# Substitutions in a minibinder against a HicB-like antitoxin

The target is a bacterial protein containing a HicB-like antitoxin domain.

Target sequence: MKFPVVVHKDADSDYSVTVPDVPGCFSAGGSFSEALDNVREALALHLEGLVADQEPLPQALEVDAHIDNPDFVGGVWAIVDFDLTPYLGKSVRFNASLPEHLLQRIDERVQKDHRYASRSGFLATAALRELSA

Starting binder sequence: GSRPERITLYYNDGKDFSFVAHIDPETREAVVDYVYNGREGVLEFEFESDEEVREFLRDIPEEVKEKIAEQ

A model of the two together, with the target as the first chain:
């Protein structure tokens, strides 16, 4: 899921990051890059808390939904791509059929791309992407 | 999508300065589409080192303003 994040630089050369679509999720760093890297850890921790509390996962809006909000004026916006799959709950078995050549293309992609641990991992990622559109 | 390390940054000061910056840390290049005082333009940055890229990222709005002033 692609989260817009906004980075503000304060007078002491510290950088802070806010994630508007995930209230209470923020990070900081001594550089722009460090603050952005730290937001991924902050997202992971926040999402673990939402799962533990049985709360809904966030929906990401586009930058255009937030960029004119006066609370964020003067910030630099970035897009952080974050994998929500680990937070979707435990796996449930189901039966389905796919066209033979589509399934072959999926299996070939899983073999070549280490982001996908399995056919099931590929399908979960693809479904999440389609549902998040 | 074939280069997940490319960075796109958006800025709007709420008044008269806005930009979209496309930064590729591997090629050390940036392209910035800006609006400043009602004027539009495009800037191209070529960096000689990773240190110059980090310096650019330290205060991107100021770096863009300085480049505009050099025109």
């Amino acid at each position: 899921m692609k989260f817009p994040v906004v980075v503000h630089k304060d007078a002491d050369s510290d950088y802070s990051v806010t994630v508007p679509d995930v209230p209470g999720c923020f990070s900081a760093g001594g550089s722009f890059s460090e603050a952005l890297d730290n937001v991924r850890e902050a997202l992971a921790l926040h999402l673990e808390g939402l799962v533990a509390d049985q709360e809904p996962l966030p929906q990401a809006l586009e930058v255009d939904a937030h960029i004119d909000n006066p609370d964020f004026v003067g910030g630099v916006w970035a897009i952080v791509d974050f994998d929500l799959t680990p937070y979707l709950g435990k796996s449930v078995r189901f039966n389905a059929s796919l066209p033979e050549h589509l399934l072959q293309r999926i299996d070939e992609r899983v073999q070549k791309d280490h982001r996908y641990a399995s056919r099931s991992g590929f399908l979960a990622t693809a479904a999440l992407r389609e549902l998040s559109a | 999508g074939s280069r997940p390390e490319r960075i796109t940054l958006y800025y709007n000061d709420g008044k008269d300065f806005s930009f979209v910056a496309h930064i590729d840390p591997e090629t050390r290049e940036a392209v910035v589409d800006y609006v400043y005082n009602g004027r539009e333009g495009v800037l191209e940055f070529e960096f000689e080192s990773d240190e110059e890229v980090r310096e650019f990222l330290r205060d991107i709005p100021e770096e863009v303003k300085e480049k505009i002033a050099e025109q």

All structures and binding effects described here are computed predictions, and none has been measured.

## 1. Asp13 to Ile

Changing binder Asp13 to Ile makes the modelled interaction much weaker than in the starting design, which remains the current lead. Asp13, on the first strand, only grazes target Val73, and the Ile variant has no reliable bound pose. So faint a contact does not explain the loss, though Asp may help shape the adjoining loop.

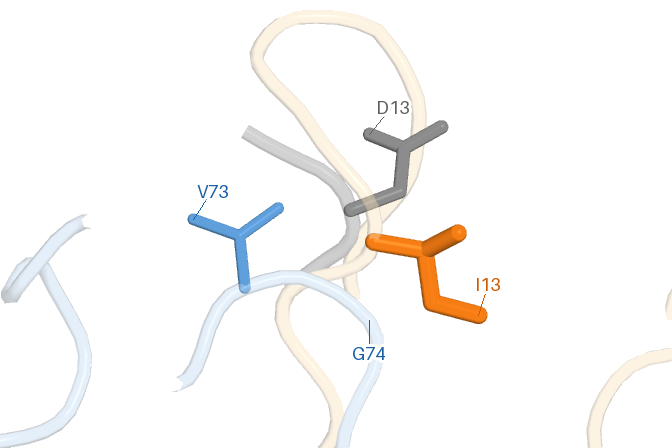
Binder Asp13 (gray) to Ile (orange), with the variant laid onto the earlier pose and target Val73 and Gly74 in blue. Throughout, dashed lines are the polar contacts of just the one model drawn; the text goes by what most predictions agree on, which may be fewer bonds.

## 2. Tyr11 to Phe

With Tyr11 to Phe, the binder ranks lower. Tyr11 lies on the first strand against target Gly74, Gly75 and Val76, whereas the Phe variant cannot be placed with confidence. Only the hydroxyl is removed, which suggests that it matters, although no hydrogen bond to the target accounts for this.

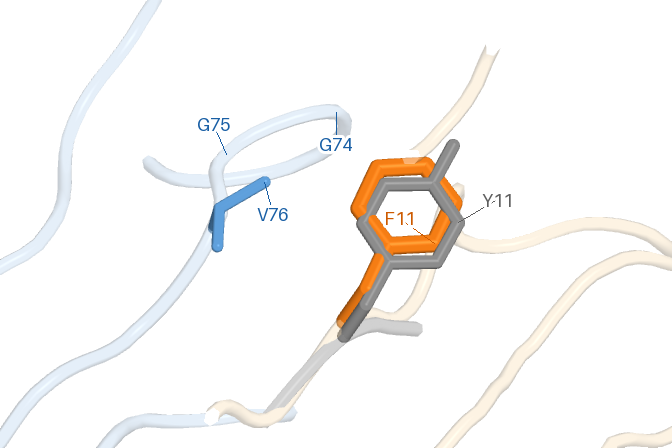
Binder Tyr11 to Phe, beside target Gly74, Gly75 and Val76.

## 3. Glu44 to Tyr

The Glu44 to Tyr variant is less likely to bind, by the model. Glu44, on the binder's fourth strand, has no stable contact with the target, yet the pose becomes uncertain with Tyr. The contacts offer no explanation.

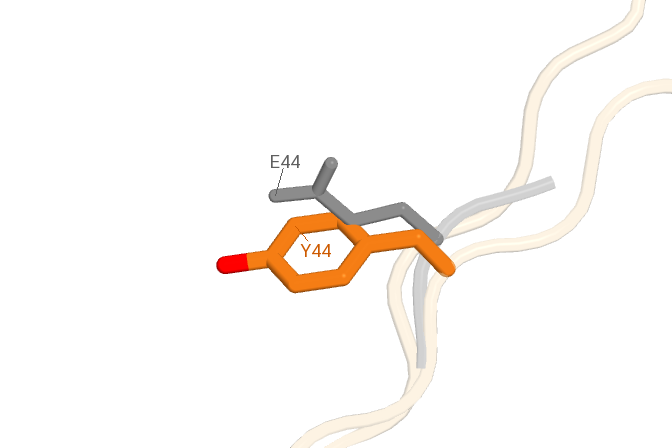
Binder Glu44 to Tyr, with no target residue near enough to draw.

## 4. Asp13 to Tyr

Asp13 to Tyr is expected to give a far weaker binder. The glancing contact with target Val73 gives way to an unsettled pose. Since both a branched and an aromatic replacement fare badly, this first-strand position may need a small or negatively charged side chain.

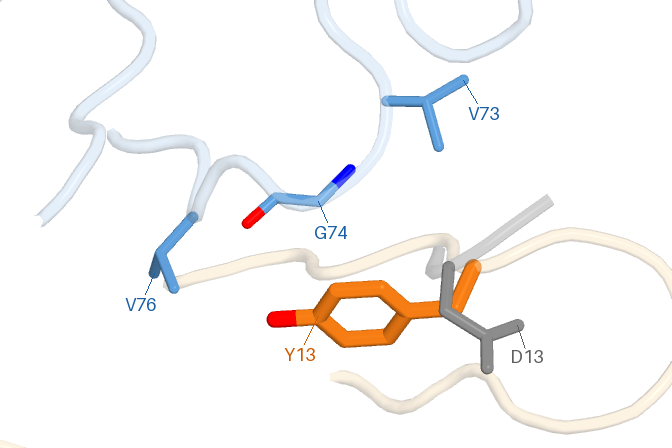
Binder Asp13 to Tyr, laid onto the earlier pose near target Val73, Gly74 and Val76.

## 5. Tyr10 to Gly

The modelled interaction gets much weaker with Tyr10 to Gly. Binder Tyr10 rests against target Val63, Trp77 and Ile79, and a backbone hydrogen bond to Trp77 pairs the first strand with the target's strand. With Gly, no dependable complex emerges. Gly removes the side chain and loosens the backbone, so packing and strand pairing probably both suffer.

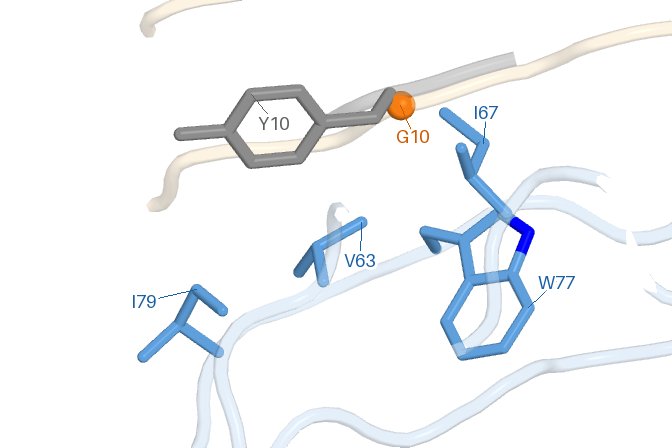
Binder Tyr10 to Gly, with target Val63, Ile67, Trp77 and Ile79.

## 6. Gly14 to Tyr

The variant carrying Gly14 to Tyr ranks lower. Gly14 sits in a binder loop and just brushes target Val73, while the Tyr variant has no clear placement. The loop may need glycine's flexibility or lack room for a ring.

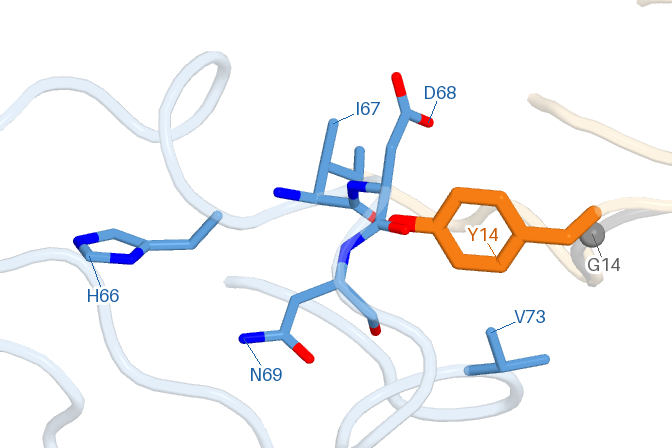
Binder Gly14 to Tyr, laid onto the earlier pose near target His66, Ile67, Asp68, Asn69 and Val73.

## 7. Arg54 to Glu

Arg54 to Glu makes the design more likely to bind, by the model, and this variant becomes the current lead. Arg54, in the binder's first helix, makes no lasting target contact. Glu54 fits against target Ser31 and hydrogen bonds to the backbone of target Phe32. These residues lie at the start of a helix, where exposed backbone NH groups suit a carboxylate, which plausibly explains the gain.

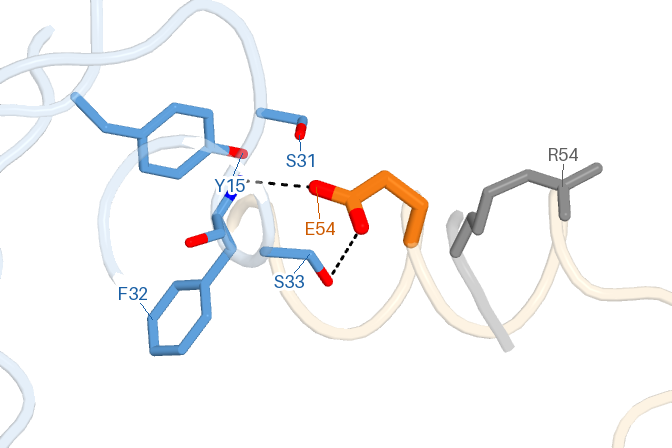
Binder Arg54 to Glu, with target Tyr15, Ser31, Phe32 and Ser33.

## 8. Gly1 to Asn

Gly1 to Asn leaves the ranking essentially unchanged and is not carried forward. Neither residue engages the target from the binder's N-terminus. Binder Arg58 stops resting against target Lys9, at no apparent cost.

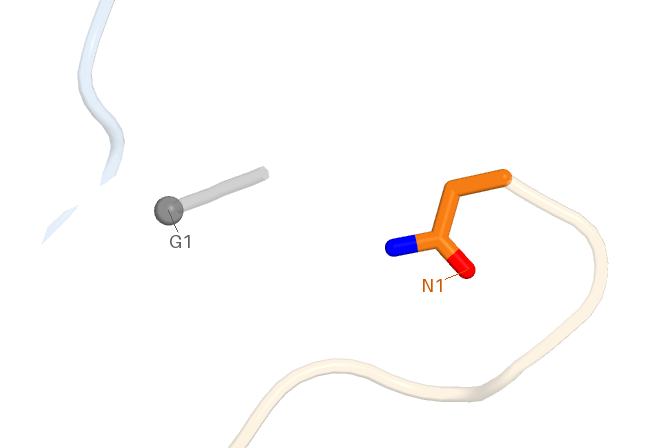
Binder Gly1 to Asn, with the old binder laid onto the new pose and no target residue close enough to show.

## 9. Pro61 to Ile

With Pro61 to Ile, the modelled interaction gets weaker. Either residue contacts target Val76 from the binder's second helix. Elsewhere, binder Glu54 gains a hydrogen bond to the backbone of target Ser33, and binder Arg58 gains packing and a backbone hydrogen bond with target Tyr15. However, binder Asn12 loses its hydrogen bond to target Asp68. That loss, or the loss of proline's rigidity, may outweigh the additions.

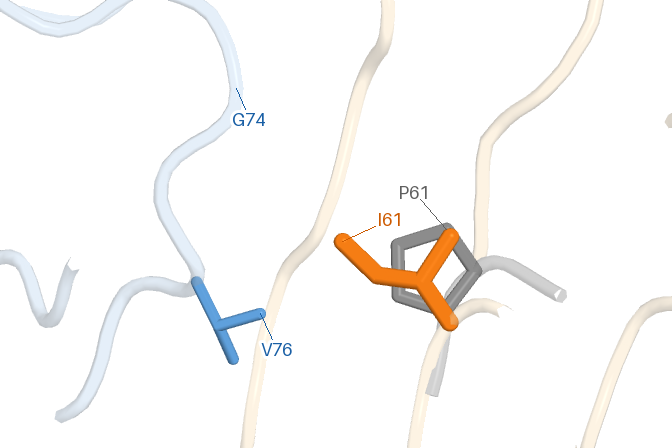
Binder Pro61 to Ile, beside target Gly74 and Val76.

## 10. Pro25 to Tyr

The Pro25 to Tyr variant ranks higher and becomes the current lead, keeping Glu54. Pro25, in a binder loop, has no persistent target contact, but Tyr reaches target Ser33 with a hydrogen bond. Binder Glu54 also gains hydrogen bonds to target Ser31 and the Ser33 backbone, while binder Arg58 loses its packing against target Lys9. The benefit probably comes from a fuller polar network at the start of the target helix.

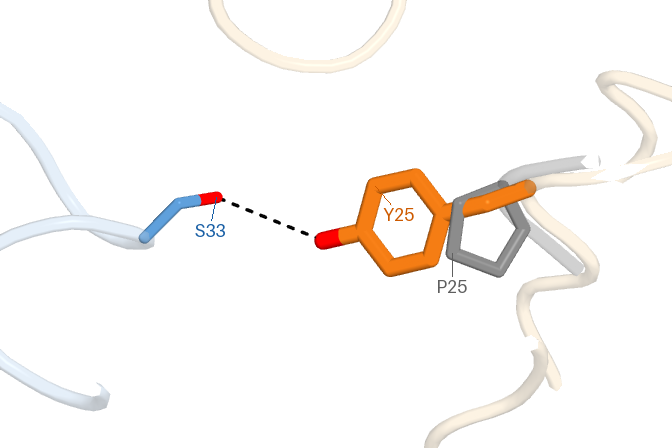
Binder Pro25 to Tyr, beside target Ser33.

## 11. Leu9 to Phe

Leu9 to Phe leaves the design far less likely to bind, by the model. From the binder's first strand, Leu9 nestles among target Phe32, Val76 and Ala78, and the Phe variant finds no convincing pose. Both side chains are hydrophobic, so the likely problem is a ring too large or rigid for the space.

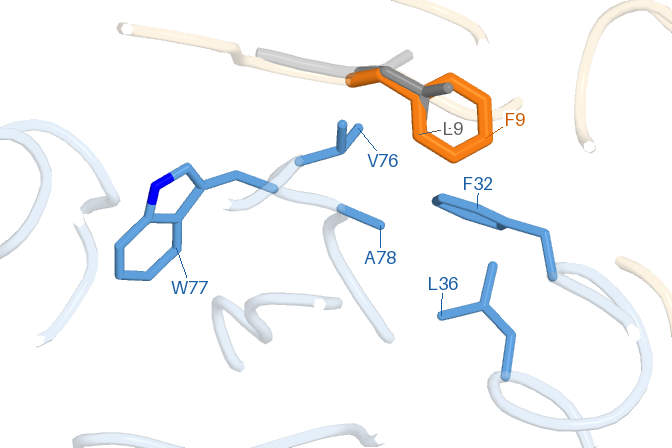
Binder Leu9 to Phe, with target Phe32, Leu36, Val76, Trp77 and Ala78.

## 12. Tyr25 to Arg

Tyr25 to Arg is expected to give a stronger binder, and Arg25 joins Glu54 in the current lead. Arg keeps the loop's hydrogen bond to target Ser33 and adds a salt bridge with target Asp37. Binder Arg3 now leans on that Asp37 as well, and binder Glu54 on target Ser33.

In exchange, binder Tyr10 loses contact with target Val63, and binder Asn12 loses its hydrogen bond to target Asp68. Matching the target helix's negative charge appears to be worth those losses.

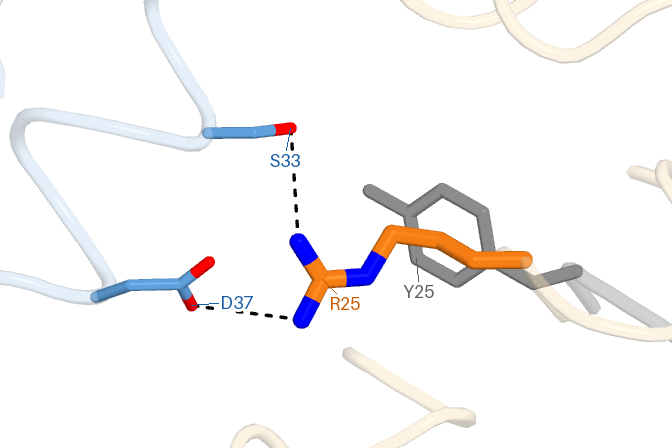
Binder Tyr25 to Arg, with target Ser33 and Asp37.

## 13. Arg25 to Phe

The modelled interaction weakens with Arg25 to Phe. The loop loses its links to target Ser33 and Asp37, and Phe makes no steady contact in their place. Binder Arg3 and Glu54 also lose their packing against target Asp37 and Ser33, respectively, and binder Arg58 loses its backbone hydrogen bond to target Tyr15. Binder Tyr11 does pick up target Gly75. Taken together, Pro, Tyr, Arg and Phe suggest that this position benefits from a long side chain with a polar tip.

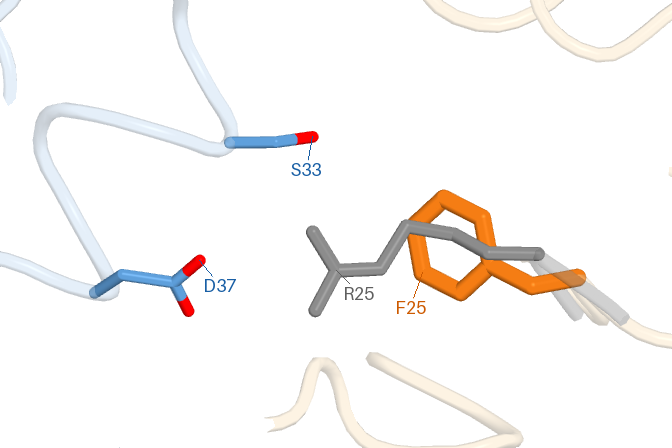
Binder Arg25 to Phe, with target Ser33 and Asp37.

## 14. Tyr10 to Thr

With Tyr10 to Thr, the design ranks lower. Thr preserves the first strand's backbone hydrogen bond to target Trp77 but loses the packing against that residue. Thr generally suits strands, so the result suggests that the aromatic side chain contributes something beyond strand pairing.

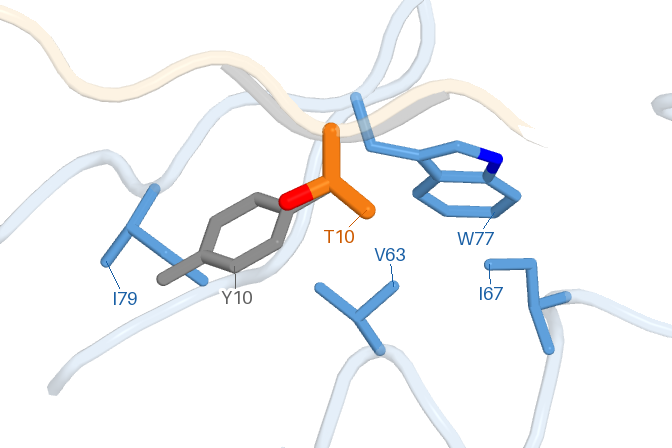
Binder Tyr10 to Thr, with target Val63, Ile67, Trp77 and Ile79.

## 15. Asn12 to Lys

Asn12 to Lys makes the modelled interaction stronger, and the current lead now carries Lys12, Arg25 and Glu54. Before this substitution, Asn12 on the first strand only rests against target Ile67. Lys lies along target Ile67 and Asp68 and forms a salt bridge with Asp68, while binder Tyr10 regains target Val63. Lysine seems to suit this mixed patch, offering a hydrocarbon stem to the Ile and a positive tip to the Asp.

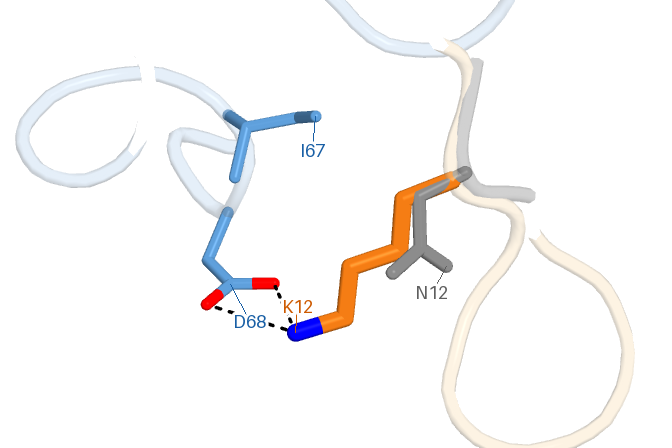
Binder Asn12 to Lys, beside target Ile67 and Asp68.

## 16. Arg39 to Glu

The Arg39 to Glu variant is about as likely to bind as the current lead, by the model, and is not kept. Neither residue holds a target contact from the binder's fourth strand, which is probably why the charge reversal is tolerated.

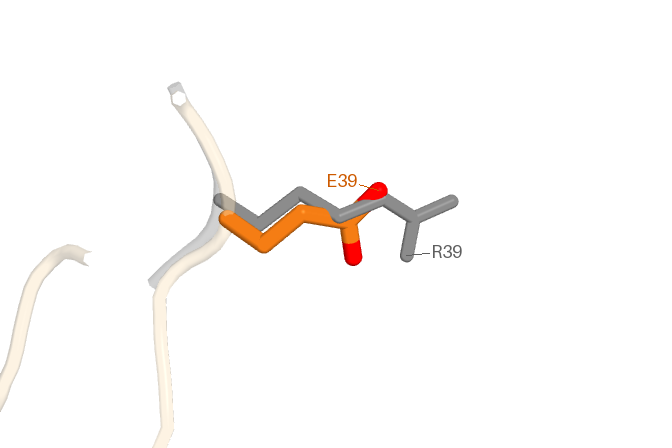
Binder Arg39 to Glu, with no target residue within drawing range.

## 17. Lys12 to Leu

The design ranks far lower with Lys12 to Leu. Where Lys engages target Ile67 and Asp68, the Leu variant has no trustworthy pose. Leu could in principle pack against the Ile, but it has no charge to offer the Asp, a likely reason for the drop.

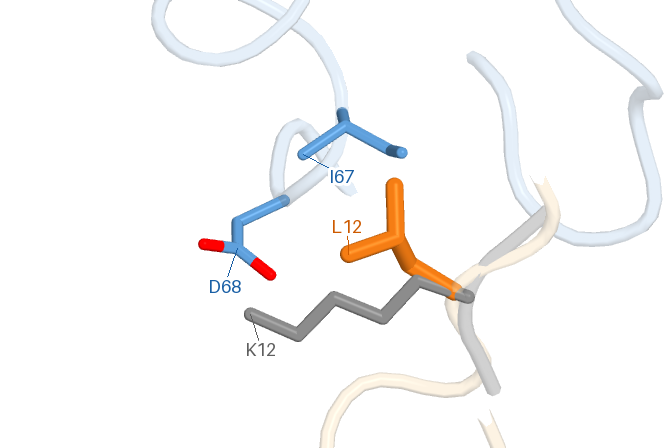
Binder Lys12 to Leu, laid onto the earlier pose beside target Ile67 and Asp68.

## 18. Lys12 to Tyr

Lys12 to Tyr is expected to produce a much weaker binder. The packing against target Ile67 and the salt bridge with target Asp68 give way to a poorly defined complex. A hydroxyl on a bulky ring apparently cannot stand in for a flexible, charged side chain.

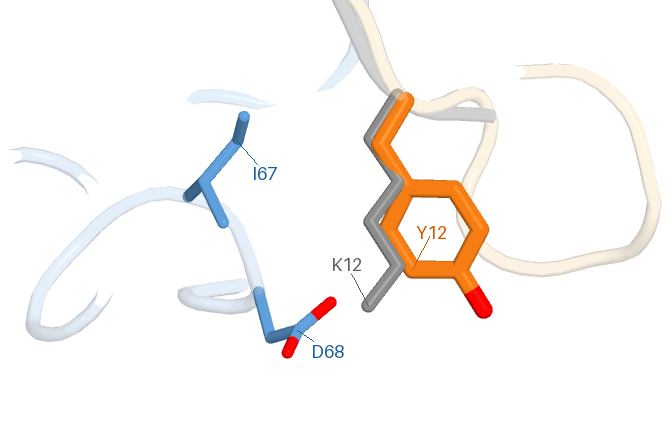
Binder Lys12 to Tyr, laid onto the earlier pose beside target Ile67 and Asp68.

## 19. Lys12 to Ile

The modelled interaction gets far weaker with Lys12 to Ile. Ile cannot form the salt bridge with target Asp68, and the binder's placement is again uncertain. Because neutral Asn supports a pose in earlier designs, lost charge is probably only part of the cause. Nonpolar bulk beside the target's carboxylate may also be unfavorable.

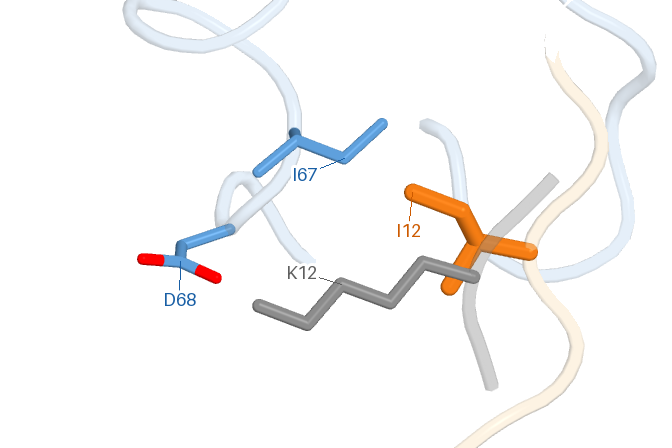
Binder Lys12 to Ile, beside target Ile67 and Asp68.

## The resulting design and what the target wants

The best design overall carries Asn12 to Lys, Pro25 to Arg and Arg54 to Glu. It ranks far higher than the start, and its interface is predicted with confidence.

Final binder sequence: GSRPERITLYYKDGKDFSFVAHIDRETREAVVDYVYNGREGVLEFEFESDEEVEEFLRDIPEEVKEKIAEQ

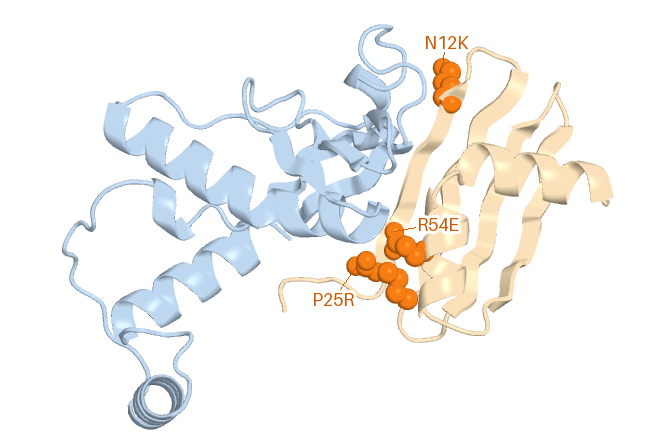
The whole final complex, with the target in pale blue, the binder in pale orange and the side chains that differ from the start as orange spheres.

The predictions favor a binder whose first strand pairs with the target at Trp77 and covers the surrounding hydrophobic surface. That calls for Leu at binder position 9 against target Phe32, Val76 and Ala78, Tyr at 10 against target Val63, Trp77 and Ile79, and Tyr at 11 beside target Gly74. The binder's helices extend this patch, with Leu57 on target Phe32, and Ile60 and Pro61 on target Val76.

Around that core, the predictions favor charged side chains with specific partners: Lys at binder position 12 for target Asp68, Arg at 25 for target Asp37, and Glu at 54 for the backbone of target Phe32 and Ser33.

They disfavor Phe at binder position 9, 11 or 25, a small residue at 10, bulky uncharged residues at 12, and Ile at 61. Binder Asp13, Gly14 and Glu44 are also best retained, since the larger, more hydrophobic replacements tried there rank lower even though these positions have little or no contact with the target.